# A nanobody against a bacterial CopG family regulator

A tryptophan sits at the heart of a largely helical site on the target, a bacterial CopG family transcriptional regulator. Around it lie aromatic and aliphatic side chains, bordered by several acidic ones. All structures and binding effects described here are computed, and none is measured.

Target sequence: MDQQITLTLSEAALQRASNLAGVVSRPIEKILADALEYALPDIGSEVLPAVATLSNDEVVALAQARMNAKEDAQLSELLERQQAGALTNGDRATLNNLFQAYLRLWLRQSEALAEAVKRGLRESLSSVA

Starting nanobody: QVQLVESGGGSVQAGGSLRLSCAASGYTFSTALTAWFRQAPGKGDERVAVISTLMGYTNYADSVKGRFTISQDNAKNTVYLQMNSLKPEDTALYYCASGRLSRYDPSGFNWGQGTQVTVSS

Predicted complex (target, then binder):
């Protein structure tokens, strides 16, 4: 079911949307809706098997999954730049992509860790230091 | 080692409110990804709410949207879960988990032991 929301846009963002709407002869509302759907990751609609249906080996592997080490370090650096107010516009796109990848992995790992404890494959939920 | 401690659980009648707290020692939540989970008998673990203040991100399970609000107070280094309009099906052990609390293990998890919430009809 489609729903409506009201957004406040910067003058620059609105001008960019208006310019594109004029060039392609489409309503500005459609331009904005399409841009949002393109930019938003599809995290919640992915069809993944329930962790409860995975084999013990698959649960353990998923619970131990790690973000690529280079990307992990880059994410940490970009988060620090964001906190310090030093993030560039180019960095922002990279940060968003890496954060979404981390978010998806972290949430999936949490399900696998809980399942591993339930099955007796792991003693506790606590991270091992 | 990071330890997360939940508080604020208890018993309340349906329609009531509670506020849970998740506190960390030794690290700050400012760059962290933090979530509240709940475990009810026979349902497994459910992710209730997620927050990253630095990234401007919040997300809620459909079962609690409009009733629960996750928030973060960096001055108190605490993440909160405000639970309104509580229902008996909200009865569960609520626990928090956080990632990116430590650069030593940035992909790891830190969990609390949980705080019990019981909602009577």
């Amino acid at each position: 079911m489609d729903q409506q929301i009201t957004l406040t846009l910067s003058e620059a963002a609105l001008q960019r949307a208006s310019n594109l709407a004029g060039v392609v002869s489409r309503p500005i509302e459609k331009i904005l809706a399409d841009a949002l759907e393109y930019a938003l990751p599809d995290i919640g609609s992915e069809v993944l098997p329930a962790v409860a249906t995975l084999s013990n080996d698959e649960v353990v592997a998923l619970a131990q999954a790690r973000m690529n080490a280079k990307e992990d370090a880059q994410l940490s650096e970009l988060l620090e730049r964001q906190q310090a107010g030093a993030l560039t516009n180019g960095d922002r796109a990279t940060l968003n992509n890496l954060f979404q990848a981390y978010l998806r992995l972290w949430l999936r790992q949490s399900e696998a860790l809980a399942e591993a404890v339930k099955r007796g494959l792991r003693e506790s939920l606590s991270s091992v230091a | 080692q990071v330890q997360l401690v939940e508080s604020g659980g208890g018993s309340v009648q349906a329609g009531g409110s509670l506020r849970l707290s998740c506190a960390a020692s030794g690290y700050t939540f400012s760059t962290a990804l933090t979530a509240w989970f709940r475990q009810a008998p026979g349902k497994g673990d459910e992710r209730v709410a997620v927050i990253s203040t630095l990234m401007g991100y919040t997300n809620y399970a459909d079962s609690v949207k409009g009733r629960f609000t996750i928030s973060q107070d960096n001055a108190k280094n605490t993440v909160y879960l405000q639970m309104n309009s509580l229902k008996p099906e909200d009865t569960a052990l609520y626990y928090c988990a956080s990632g990116r609390l430590s650069r030593y293990d940035p992909s790891g998890f830190n969990w609390g032991q949980g705080t019990q919430v019981t909602v009577s009809s």

Numbering is sequential along each chain and follows no antibody scheme. The tryptophan, target W106, initially meets binder L33 and A35 of CDR1 and A97 and F109 of CDR3. CDR2 covers target F99, while the framework rests against target L107, S110 and L113. Each trial mutates the working design, the best found so far.

## Trial 1: Y104F and S107K

Computed binding goes down with Y104F and S107K in CDR3. Binder Y104 has no stable partner, and F104 only grazes target D72 and S76. K107 loses the serine's faint contact with target D72, despite its complementary charge. The nanobody shifts and its A97 leaves target W106, which may contribute.

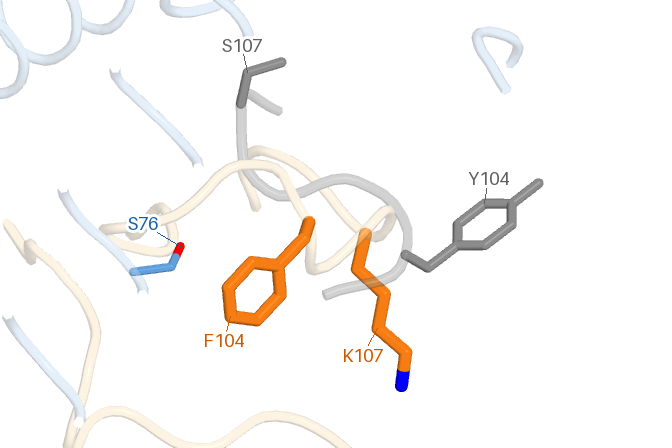
Y104F and S107K near target S76, with the old binder laid onto the new pose, old side chains gray, new ones orange and the target blue. Each close-up shows one of several predicted models, with close polar atoms joined by dashes; the description keeps to bonds found in a majority of the models.

## Trial 2: S52T and Y104G

The calculation disfavors S52T with Y104G. In CDR2, threonine lies against target F99 as serine does, while CDR3 position 104 stays unengaged. The cost may come from a shifted pose, which pulls binder L54 from target Q83 and binder M55 from target L79.

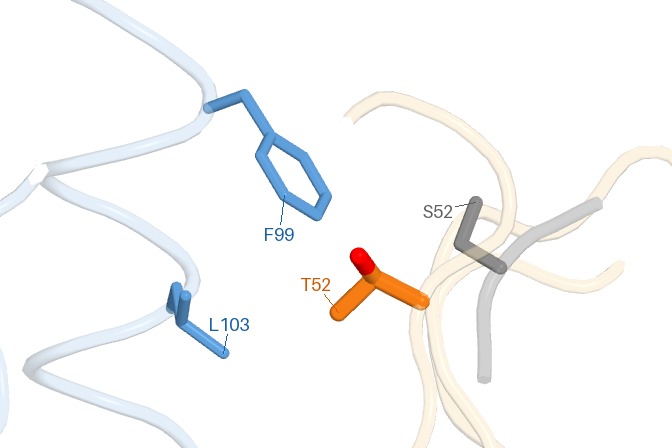
S52T beside target F99 and L103.

## Trial 3: S30T and S98D

S30T and S98D are predicted to impair binding. Either residue at CDR1 position 30 merely brushes target Q83, and in CDR3 the aspartate loses a light contact with target W106. A carboxylate may suit this aromatic neighborhood poorly, although the whole pose also moves.

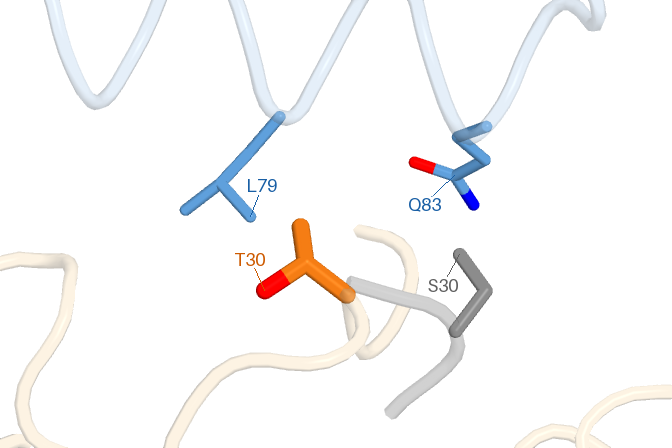
S30T beside target L79 and Q83.

## Trial 4: R100D and S102G

The modelled interface deteriorates with R100D and S102G in CDR3. The arginine forms a salt bridge to target D72, lies against L75 and hydrogen-bonds to S76. Aspartate retains only the backbone hydrogen bond to target Y102. Binder G102 adds a backbone bond to target S76, apparently too little to offset the loss.

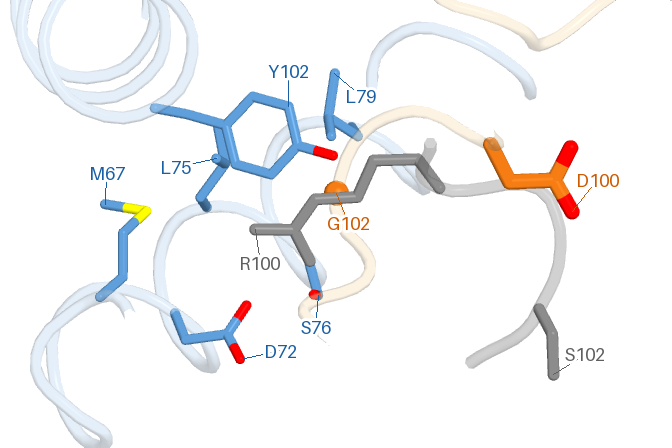
R100D and S102G among target M67, D72, L75, S76, L79 and Y102.

## Trial 5: L101P and Y104F

Computed binding goes up with L101P and Y104F, and both enter the working design. Two previously unengaged CDR3 positions now meet the target: proline nestles against its L75, L79 and Y102, and phenylalanine against its S76, L79 and E80. Burial of nonpolar surface is a plausible reason. Neither mutation is isolated, but trial 1 suggests that the effect of Y104F depends on its neighbors.

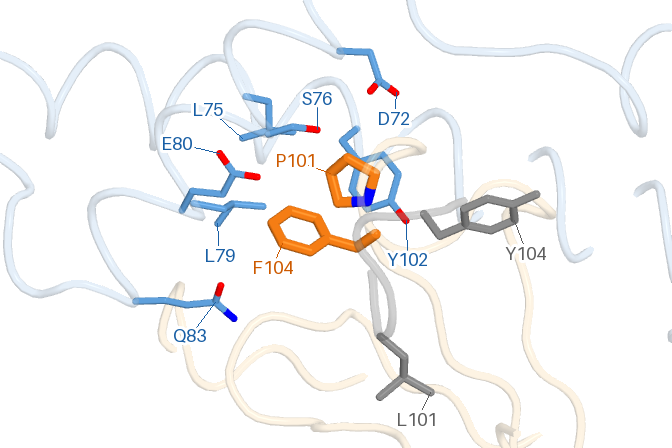
L101P and Y104F with target D72, L75, S76, L79, E80, Q83 and Y102, the old binder laid onto the new pose.

## Trial 6: P101I and R103K

P101I with R103K is strongly disfavored by the calculation. Isoleucine loses the proline's packing, and lysine reproduces neither of the arginine's salt bridges to target E77 and E80. Binder F104 also leaves target S76 and L79. Conserving hydrophobicity and charge seems insufficient to hold this loop in place.

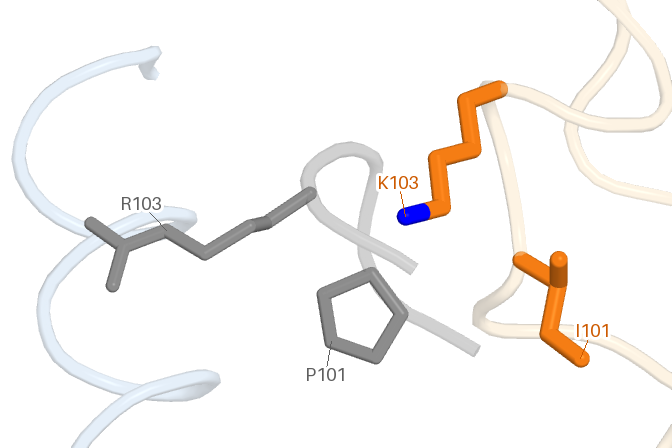
P101I and R103K, the old binder laid onto the new pose, with no target residue close enough to draw.

## Trial 7: S102N and F109W

Computed binding drops sharply with S102N and F109W in CDR3. Asparagine trades the serine's hydrogen bonds to target D72 for contact with S76. Binder F109 fits among target W106, Q109, S110 and L113, whereas tryptophan keeps only W106, perhaps because its ring is too large.

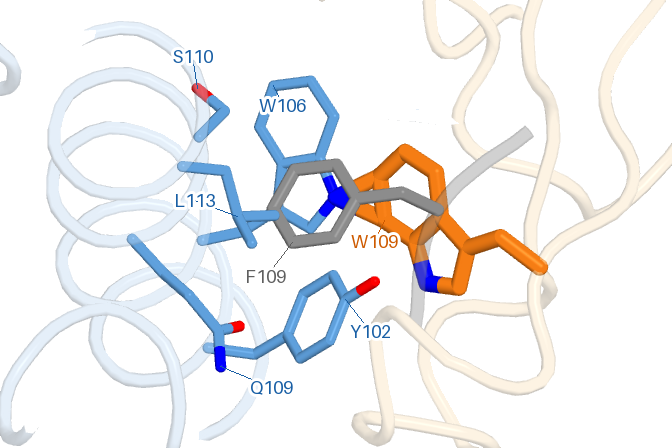
F109W with target Y102, W106, Q109, S110 and L113.

## Trial 8: V50S and S102R

V50S and S102R leave computed binding about level, and neither is kept. In CDR2, serine loosens the valine's contact with target L107. Binder R102 preserves the backbone bond to target D72 and lies against target R66, where added packing may be offset by charge repulsion.

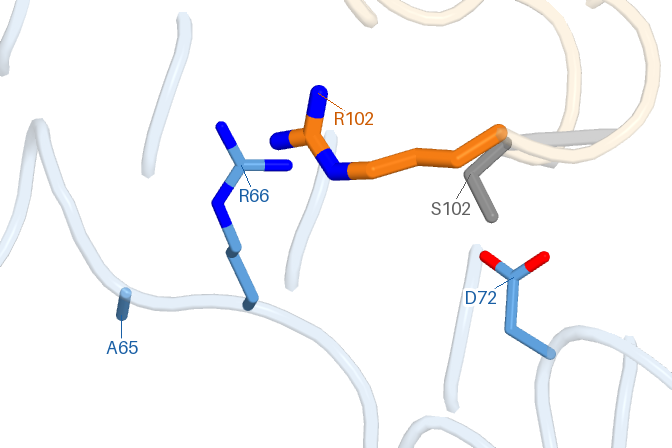
S102R beside target A65, R66 and D72.

## Trial 9: M55F and G56M

The CDR2 pair M55F and G56M is predicted to impair binding. Binder M55 touches target N96 and F99, while F55 meets target L79, L95 and F99. Position 56 has no lasting partner either way. These contacts do not explain the decline.

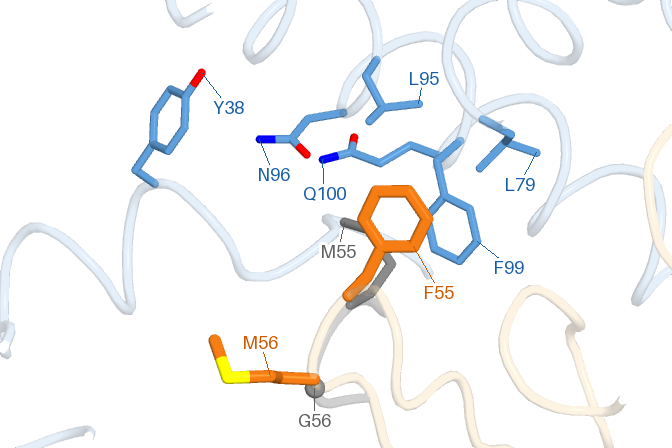
M55F and G56M with target Y38, L79, L95, N96, F99 and Q100.

## Trial 10: Y57V and P101H

With Y57V and P101H, the modelled interface deteriorates greatly. The shorter valine in CDR2 no longer reaches target L103. Histidine keeps target L79 but loses L75 and Y102, and binder F104 loses packing too. A polar ring may fit this nonpolar patch poorly, though either mutation could be responsible.

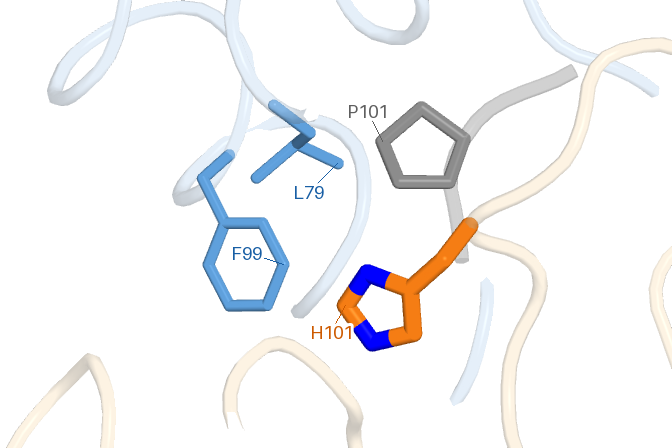
P101H near target L79 and F99, the old binder laid onto the new pose.

## Trial 11: G99K and S107M

The calculation favors G99K with S107M, and both CDR3 mutations are carried forward. Lysine keeps the glycine's backbone bond to target Y102 and adds both a backbone bond and packing with target W106. Its methylene chain is well suited to lie along an indole ring. Binder M107 finds no stable partner, so the contacts point toward K99, but the two effects are not separated.

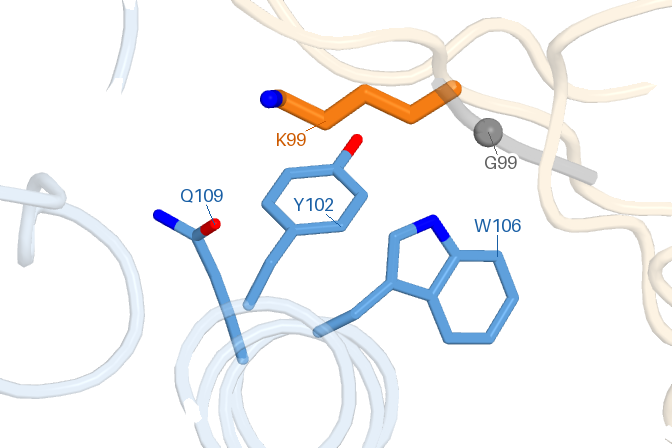
G99K beside target Y102, W106 and Q109.

## Trial 12: P101L and R103G

Computed binding goes down with P101L and R103G. Leucine still meets target L79 and Y102 but exchanges L75 for F99. Glycine makes a backbone bond to target S76 and forfeits the arginine's salt bridge to E80. The lost charge pair and a more flexible CDR3 are both plausible costs.

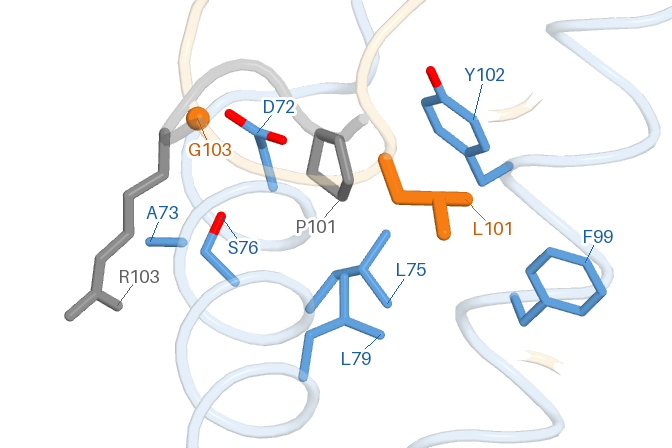
P101L and R103G with target D72, A73, L75, S76, L79, F99 and Y102.

## Trial 13: D105R

The modelled interface improves with D105R alone, which joins the working design. This CDR3 aspartate pairs with target R66 in the starting design but by now has no steady partner. Arginine hydrogen-bonds to the backbone of target A129, and binder P106 settles against target R66 and A69. These gains appear to outweigh contacts lost at target D72 and S76.

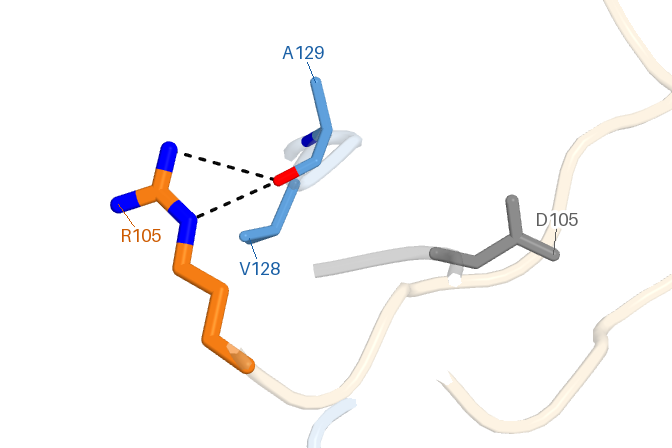
D105R near target V128 and A129, the old binder laid onto the new pose.

## Trial 14: P101F

P101F alone is predicted to impair binding severely. The proline sits among target L75, S76, L79 and Y102, but the variant cannot be placed reliably, so its contacts are unknown. Phenylalanine may be too bulky, or CDR3 may need proline's backbone constraint.

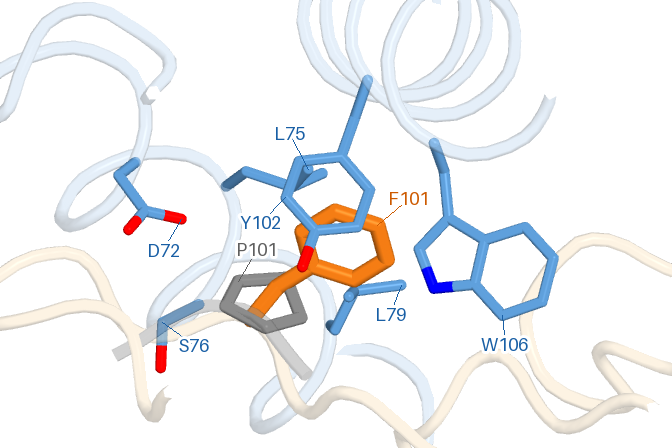
P101F laid onto the earlier design's pose, with target D72, L75, S76, L79, Y102 and W106.

## Trial 15: K99V and M107L

The calculation strongly disfavors K99V with M107L. Valine touches target Y102 and W106 but lacks the lysine's hydrogen bonds to both and to Q109. Leucine gains packing against target Y102 and L105, where methionine has only glancing contacts elsewhere. Nonpolar contact apparently does not compensate for the lost polar network.

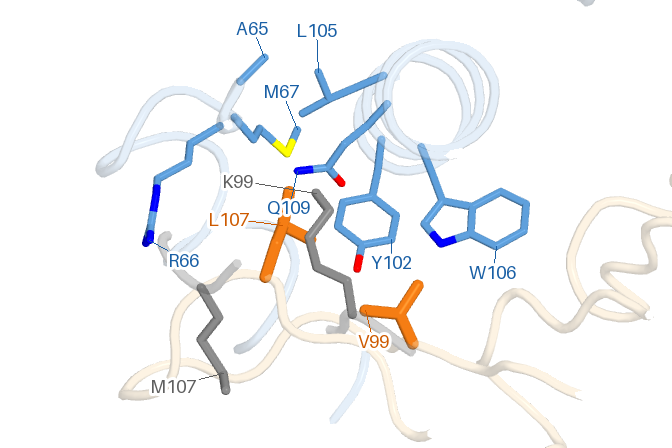
K99V and M107L with target A65, R66, M67, Y102, L105, W106 and Q109.

## Trial 16: K99V and P106D

Computed binding falls steeply with K99V and P106D. Valine now touches only target Y102, and aspartate abandons the proline's seat on target R66, A69 and D72. Two large losses share K99V, which casts suspicion on it without isolating it.

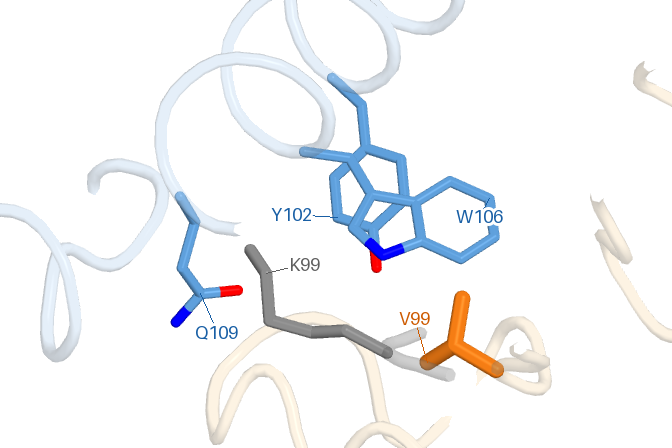
K99V beside target Y102, W106 and Q109.

## Trial 17: M55F and R100I

The modelled interface deteriorates severely with M55F and R100I. In the working design, binder M55 rests on target L79, L95 and F99, and binder R100 makes a backbone bond to target Y102. The variant has no trustworthy pose, so the cause remains open.

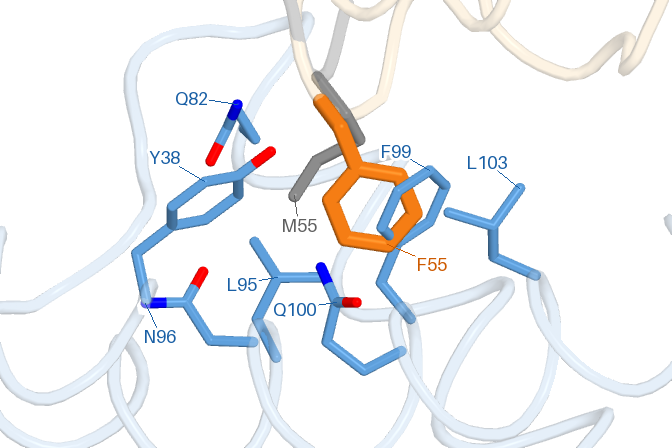
M55F laid onto the earlier design's pose, with target Y38, Q82, L95, N96, F99, Q100 and L103.

## The resulting design

The best design, from trial 13, carries G99K, L101P, Y104F, D105R and S107M, all in CDR3. The calculation favors it far above the start and predicts its interface with confidence.

Final nanobody: QVQLVESGGGSVQAGGSLRLSCAASGYTFSTALTAWFRQAPGKGDERVAVISTLMGYTNYADSVKGRFTISQDNAKNTVYLQMNSLKPEDTALYYCASKRPSRFRPMGFNWGQGTQVTVSS

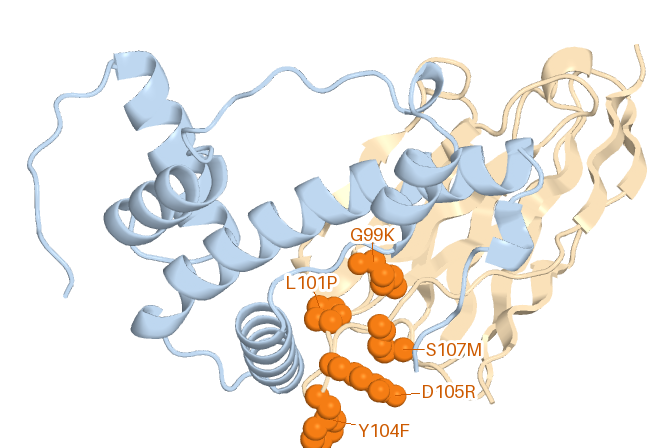
The final complex, with the target pale blue, the binder pale orange and side chains that differ from the start as orange spheres.

## What this target wants from a binder

The predictions favor nonpolar cover for the target's aromatic residues. Binder L33, A35, V50 and F109 surround target W106, while binder L54, M55 and Y57 cover target L79, F99 and L103. Framework F37, R47 and W111 extend the interface.

In CDR3, the clearest preferences are compact proline over phenylalanine at 101, against target L75, L79 and Y102, and arginine over aspartate at 105, reaching the backbone of target A129. Paired mutations also suggest a long hydrogen-bond donor such as lysine at 99, arginine at 103 facing target E80, proline at 106 and phenylalanine at 109.

The predictions argue against larger side chains at 101 and, less certainly, against valine at 99, phenylalanine at 55, tryptophan at 109, and aspartate at 98, 100 or 106.